The target is a tetratricopeptide repeat protein from Planctomycetota, possibly a single domain of it. The site is a patch of helices and loops toward its amino terminus, and the binder is a 116-residue nanobody.

Target sequence: MPTRREKLEEMLKSSPDDPFLHYGIAMEDRTEGDLAAAADGLRKVIGLDGDYVAAYFHLGQVLAERGDAGAARQILQEGIGVAGRTGDAHAEGEMREFLETLGE

Starting nanobody: QVQLQESGGGLVQPGGSLRLSCAASGDVSSIESMGWYRQSPGKQRELVATIAKGSSKWHVYSVKGRFTISRENAKNAWYLQMNSLKPEDTGVYYCHAILSDFSQSWGQGTQVTVSS

Here is the predicted structure of the unmutated complex.
């Protein structure tokens, strides 16, 4: 039976610019502990869909886990702006709370 | 498991509009992404639009500005509003879902024909 990653990669063959597929692969990378690949994938998601609010939050978390607190703060601030513009008060609150845990 | 059923296809003149519906049943809460694909005569099935749980907007590929998406949560239904239709929009339109285990579900398709 194909793995979750294999299913996503097969779908990418016919839909290479679908932000959800890149998001799914990045989350698999994160679960597997490949934080560099996860960050690269989440940046790709944001490049494909700048309103993909969940990608900003998860990228912030991944960058913080990597020790890149400055980069994490920057992406969370961008995500907060996107969440505000798109009316996602829940995501905005979550990102503000996480940003506070990072200091500064 | 999720079942998808499309409706609303038909014949329309260039410049006209159609509204496609996709009704979902079964384990609807497992849907992580919904999309519309189309297959034109002699061509491969192509992605038209998709929306994921983590995004507030549809990502529209080949028809930007002419197609829009809406939801009706009470009916577990998604709609594709197609405006300013062109002959090249002719094809079979399929509703598509990606589930939480990343399996896929497809509808049977609905024919859209844009002809003068």

Numbering runs sequentially along each chain and follows no antibody scheme. At the start, CDR3 lies against target Arg4, Lys7, Leu8 and Met11, while all three CDRs touch target Phe20. CDR2 also reaches target Pro19, Asp49, Tyr52 and Val53, and the framework meets target Ser15 and Asp18. All structures and binding outcomes here are computed, and none has been tested experimentally.

Trial 1 makes E32R, A52R and S100Q in the starting design. Binder Glu32 rests on target Phe20, Ala52 on target Phe20 and Tyr52, and Ser100 has a backbone hydrogen bond to target Arg4. Binding-wise, the variant is predicted to be severely impaired. No reliable pose emerges. Arginines may crowd Phe20, but the edits cannot be judged separately.

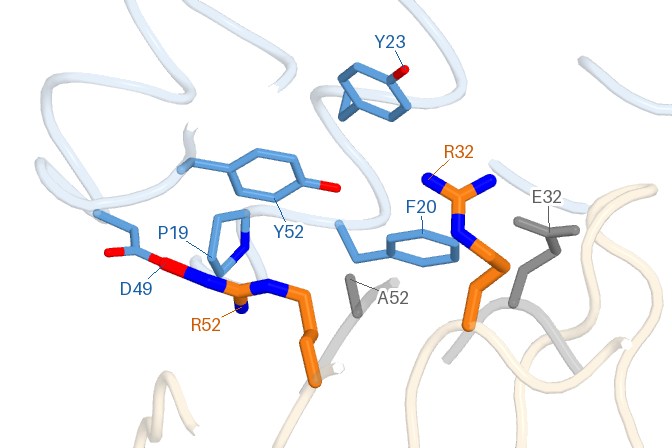
A52R and E32R near target Phe20 and Tyr52, with old side chains gray, new ones orange and target residues blue. These views use one predicted model apiece and draw its polar contacts as dashes; a bond that most other predictions lack is treated as absent in the text.

Trial 2 combines T50S, I98T and F102P. Binder Thr50 grazes target Asp18, Ile98 contacts target Met11 and Phe20, and Phe102 sits among target Arg4, Lys7, Leu8 and Phe20. Relative to the current lead, predicted affinity is greatly lowered. The binder's placement becomes uncertain, perhaps because threonine weakens a nonpolar contact or proline distorts CDR3.

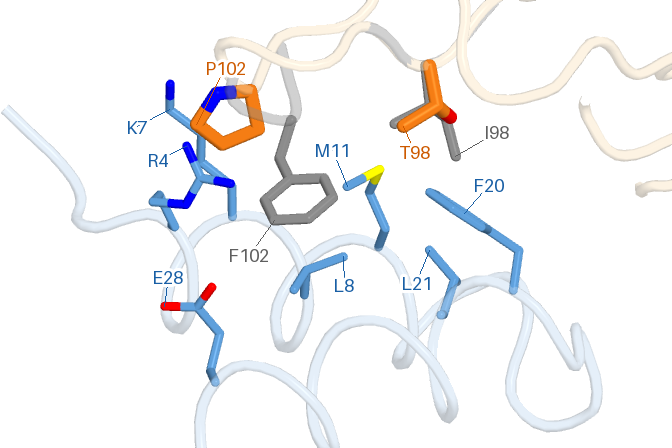
F102P and I98T overlaid on the earlier pose, near target Leu8, Met11 and Phe20.

Trial 3 applies D101S, F102Y and S103F along CDR3. Asp101 has a backbone hydrogen bond to target Lys7, Ser103 brushes that lysine, and Phe102 lies between it and target Phe20. With these edits, computed binding goes down sharply. There is no dependable pose to show which change is responsible.

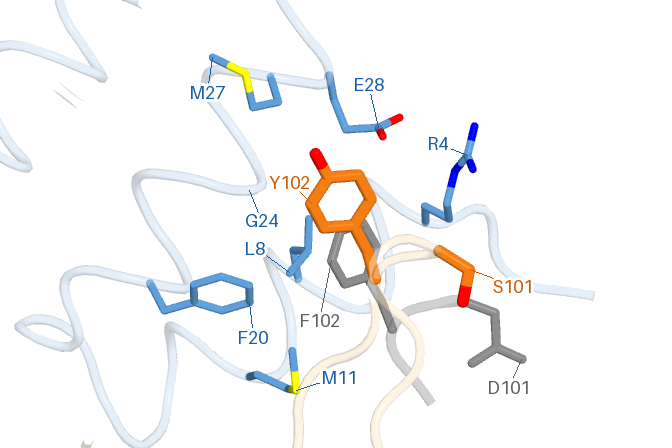
F102Y and D101S with target Arg4, Leu8, Met11 and Phe20.

Trial 4 brings G54V, H59W and F102I. Binder Gly54 hydrogen-bonds to target Val53, backbone to backbone, His59 leans on target Pro19, and Phe102 touches target Leu8 and its neighbours. Introducing the set is expected to lower binding substantially. The complex is poorly defined. Added bulk in CDR2 is one possible cause, though it is not isolated.

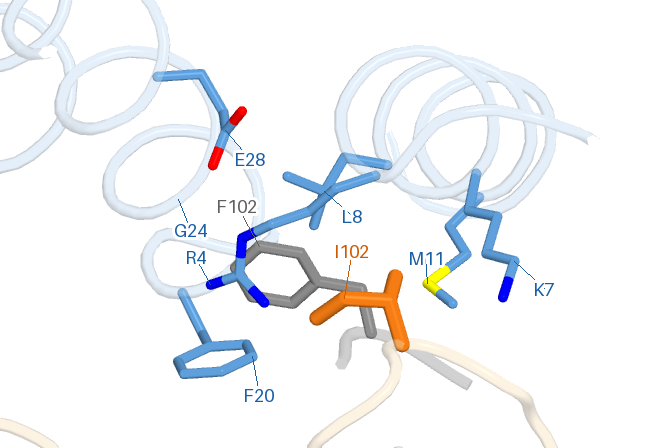
F102I among target Arg4, Lys7, Leu8 and Phe20.

Trial 5 makes H59V, S100W and F102S, changing the binder's histidine on target Pro19, its serine bonded to target Arg4 and its ring beside target Phe20. The substitutions strongly reduce predicted affinity. With no trustworthy pose, the contacts offer no explanation.

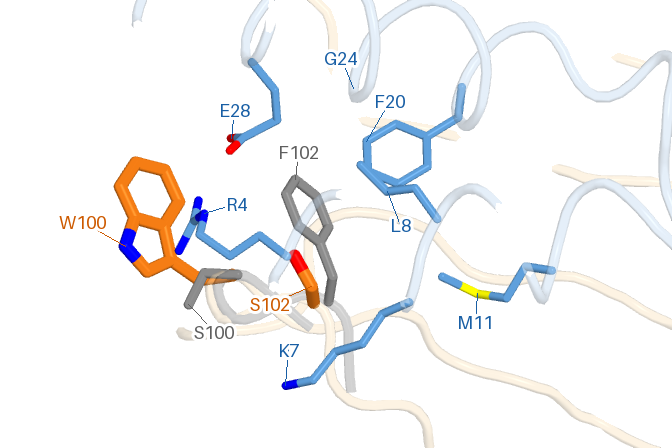
F102S and S100W overlaid on the earlier pose, near target Arg4, Lys7 and Phe20.

Trial 6 is Q104E alone, at a CDR3 glutamine lying against target Met11. With Q104E applied, modelled binding is reduced. The variant cannot be placed with confidence. Glutamate keeps roughly the shape of glutamine while adding a negative charge, and why that matters in this sequence is unclear.

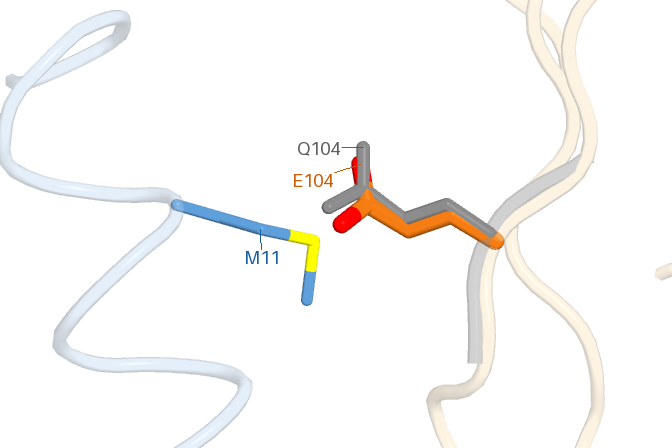
Q104E overlaid on the earlier pose, beside target Met11.

Trial 7 combines K57R, F102Y and Q104E. Lys57 in CDR2 only skims target Asp49 and Asp51, while Phe102 and Gln104 hold their starting contacts. Predicted binding is improved, and the variant becomes the current lead with all three edits.

Binder Arg57 forms salt bridges with both aspartates, and Tyr102 and Glu104 keep their predecessors' partners. Arginine's broad guanidinium group suits neighbouring carboxylates and may contribute, but K57R is never tested alone. The other two edits both appeared in losing variants, so the surrounding sequence matters.

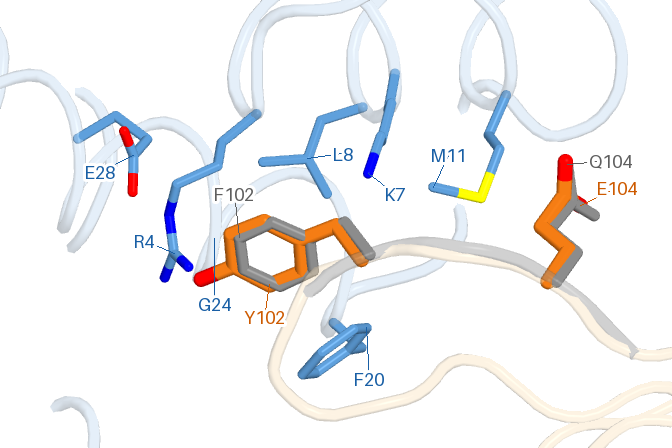
F102Y and Q104E with target Arg4, Lys7, Leu8, Met11 and Phe20.

Trial 8 adds A52S, K53V and S103D. Binder Ala52 touches target Phe20 and Tyr52, Lys53 has no stable partner, and Ser103 just reaches target Lys7. Relative to the current lead, predicted affinity is raised, and all three edits carry forward.

Binder Asp103 now forms a salt bridge with target Lys7, Ser52 retains only the Phe20 contact, and Val53 makes no lasting contact. The new charge pair is a plausible reason, although the edits are not separated.

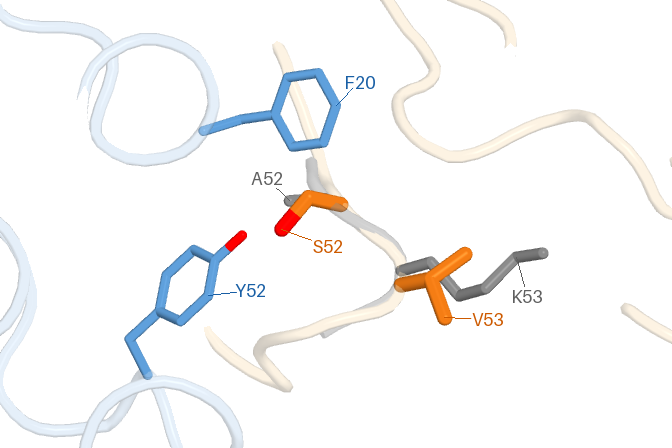
A52S and K53V with target Phe20 and Tyr52.

Trial 9 makes E32M, D101I and E104W. These acidic binder residues meet target Phe20, Lys7 and Met11, respectively. If all three are replaced, predicted binding goes down steeply. No clear pose remains. Losing so much negative charge near target Arg4 and Lys7 may be the cost, and the added bulk could also interfere.

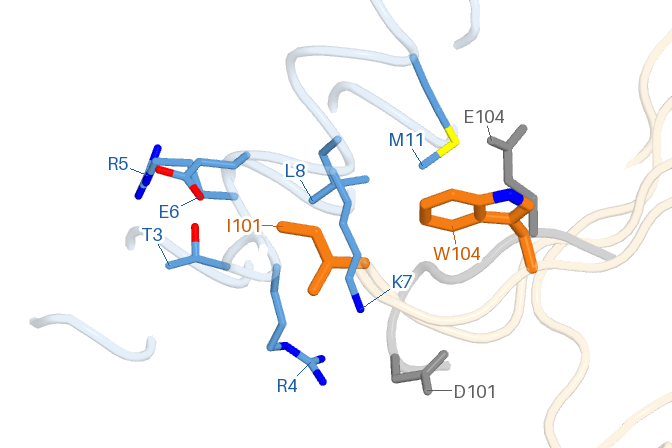
D101I and E104W overlaid on the earlier pose, near target Arg4, Lys7 and Met11.

Trial 10 is Y102A alone. The binder's tyrosine lies against target Arg4, Lys7, Leu8 and Phe20. Introducing Y102A is predicted to raise binding, and the variant becomes the current lead.

Ala102 gives up Phe20 but keeps the other partners, and binder Glu32 gains a salt bridge with target Arg4. Removing the ring may give that arginine room to approach the glutamate. A large side chain can touch much of a site and still not be the preferred occupant.

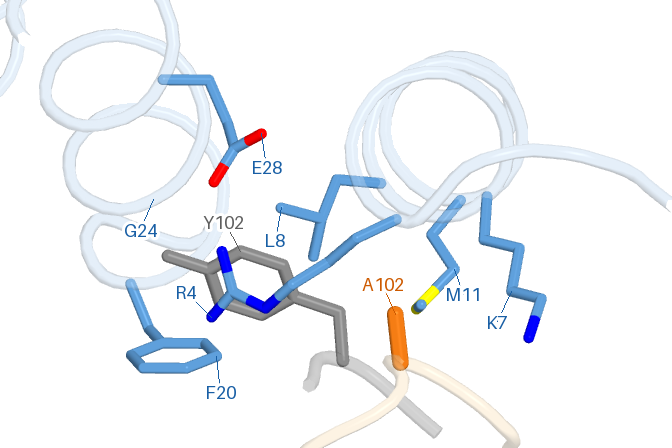
Y102A among target Arg4, Lys7, Leu8 and Phe20.

Trial 11 applies T50P, S56D and D101S. Binder Thr50 grazes target Asp18, Ser56 has no regular contact, and Asp101 has its backbone bond to target Lys7. The substitutions greatly reduce computed affinity. The pose is unresolved. Proline could disturb the strand entering CDR2, or the charge changes could be at fault.

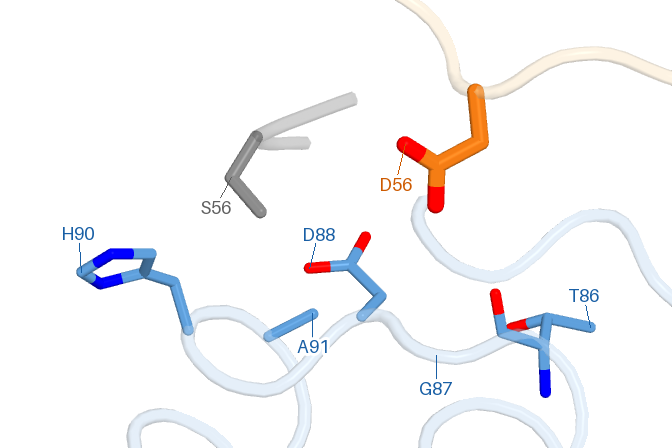
S56D overlaid on the earlier pose, near target Asp88 and His90.

Trial 12 is G54A. In the current lead, binder Gly54 makes only glancing contact with target Ala54. With G54A applied, binding is expected to be reduced. The new alanine rests on target Tyr52, so the contacts alone do not explain the loss. The CDR2 turn may need a backbone shape that glycine adopts more easily.

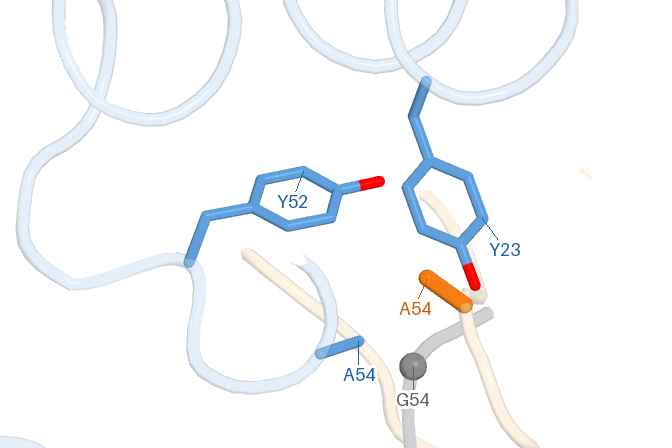
G54A with target Tyr23, Tyr52 and Ala54.

Trial 13 combines S55N, S56Y and A102F. Neither binder serine has a stable partner in the current lead, and Ala102 touches target Arg4, Lys7 and Leu8. Binding-wise, the variant is modelled as heavily impaired.

Binder Asn55 stays unengaged. Tyr56 lies on target Tyr52, Val53 and Ala54, hydrogen-bonding to the Ala54 backbone, and Phe102 regains target Phe20. However, binder Glu32 loses its salt bridge to target Arg4, and Ser52 leaves Phe20. This fits the idea that a ring at 102 competes with the bridge, though the other edits may contribute.

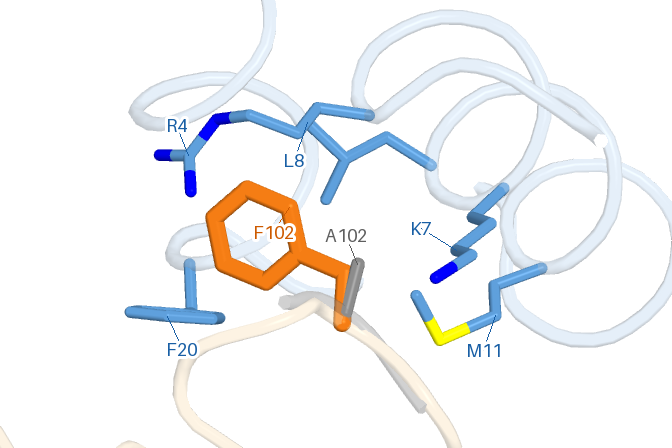
A102F among target Arg4, Lys7, Leu8, Met11 and Phe20.

Trial 14 is S56N, at a CDR2 serine with no consistent target contact. Relative to the current lead, predicted affinity is lowered. Asn56 touches and hydrogen-bonds to target His90, outside the main site, which does not account for the decline. A new hydrogen bond need not repay the cost of taking polar groups out of water.

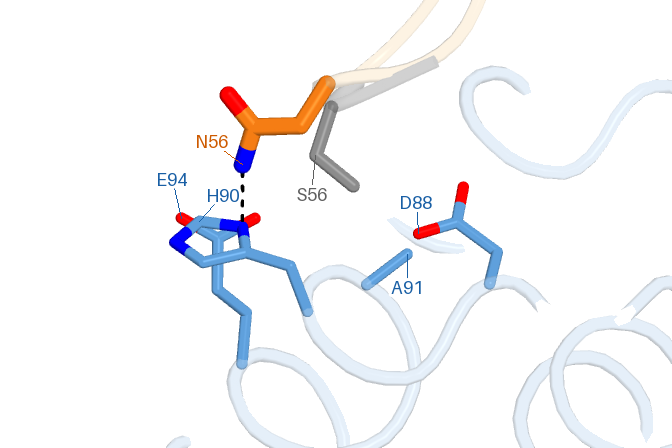
S56N near target Asp88, His90, Ala91 and Glu94.

Trial 15 makes T50K, H59L and D103Y. Binder Thr50 skims target Asp18, His59 no longer has a stable contact, and Asp103 pairs with target Lys7. With these edits, computed binding goes far down. Lys50 gains a salt bridge to Asp18, Leu59 remains unengaged, and Tyr103 simply leans on Lys7. The new charge pair may be a poor trade for the old one, but no edit is isolated.

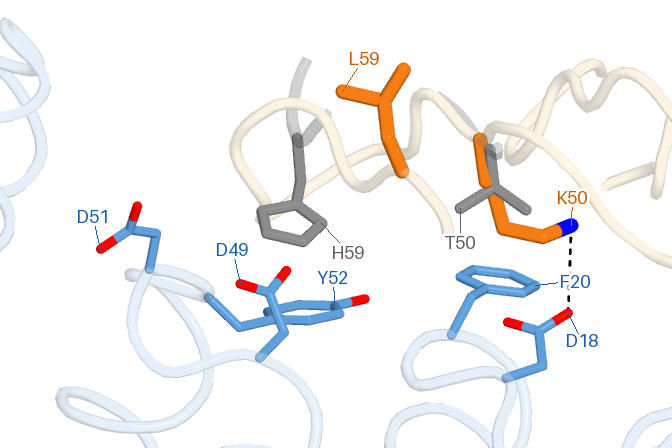
T50K and H59L with target Asp18, Phe20 and Tyr52.

Trial 16 applies S33V, S56G and A102F. Binder Ser33 touches target Phe20, Ser56 lacks a regular partner, and Ala102 sits against target Arg4, Lys7 and Leu8. With the set applied, predicted binding is much reduced.

The binder adopts a different pose. Val33 contacts target Met11 and Phe20, while Phe102 has a backbone hydrogen bond to target Arg4 and lies against Arg4, Phe20, Tyr23 and Gly24. Extra bulk around Phe20 may push the binder out of its earlier arrangement.

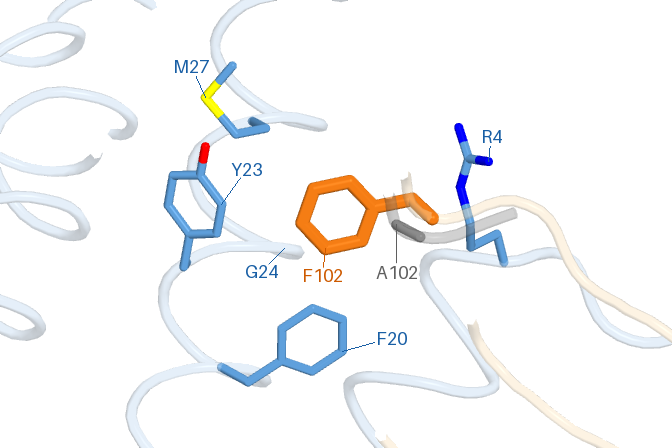
A102F with the old binder overlaid on the new pose, near target Arg4, Phe20, Tyr23 and Gly24.

The best design overall comes from trial 10 and carries A52S, K53V, K57R, F102A, S103D and Q104E relative to the start. Its predicted binding is far better than the starting design's, and its interface is modelled with confidence.

Final nanobody: QVQLQESGGGLVQPGGSLRLSCAASGDVSSIESMGWYRQSPGKQRELVATISVGSSRWHVYSVKGRFTISRENAKNAWYLQMNSLKPEDTGVYYCHAILSDADESWGQGTQVTVSS

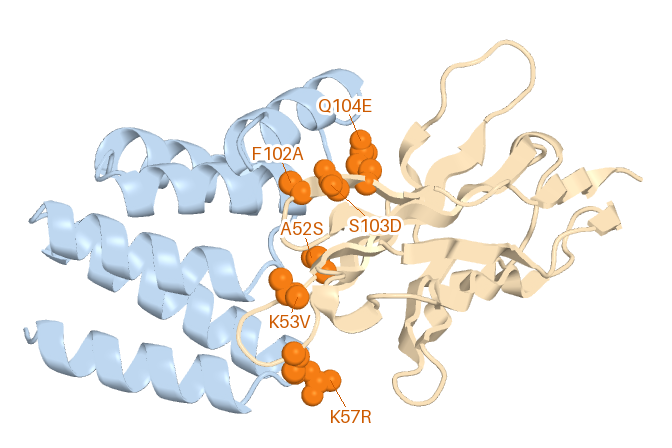
The final complex, with the target pale blue, the binder pale orange and side chains that differ from the start as orange spheres.

The predictions favor a binder that covers target Phe20 and Met11 without crowding them. Binder Ile98 supplies a nonpolar contact to both, with Glu32 and the small Ser33 and Ser52 around Phe20, and Glu104 on Met11. In the framework, Tyr37 hydrogen-bonds to target Ser15 and Leu47 rests on target Asp18, though neither is varied.

They also favor acidic side chains facing the target's basic residues: binder Glu32 with Arg4, and Asp103 with Lys7, supported by backbone hydrogen bonds from Ser100 and Asp101. Single edits support alanine over tyrosine at binder position 102, glycine over alanine at 54, and serine over asparagine at 56. Arg57 arrives with an improvement, but its salt bridges are not among the final contacts, so its role is less certain.

The predictions disfavor added bulk around target Phe20, removal of the binder's acidic partners, and prolines at binder positions 50 and 102, although those warnings rest on combined edits. Extra contacts are not enough in themselves, since several variants gain them and are still predicted to bind less well.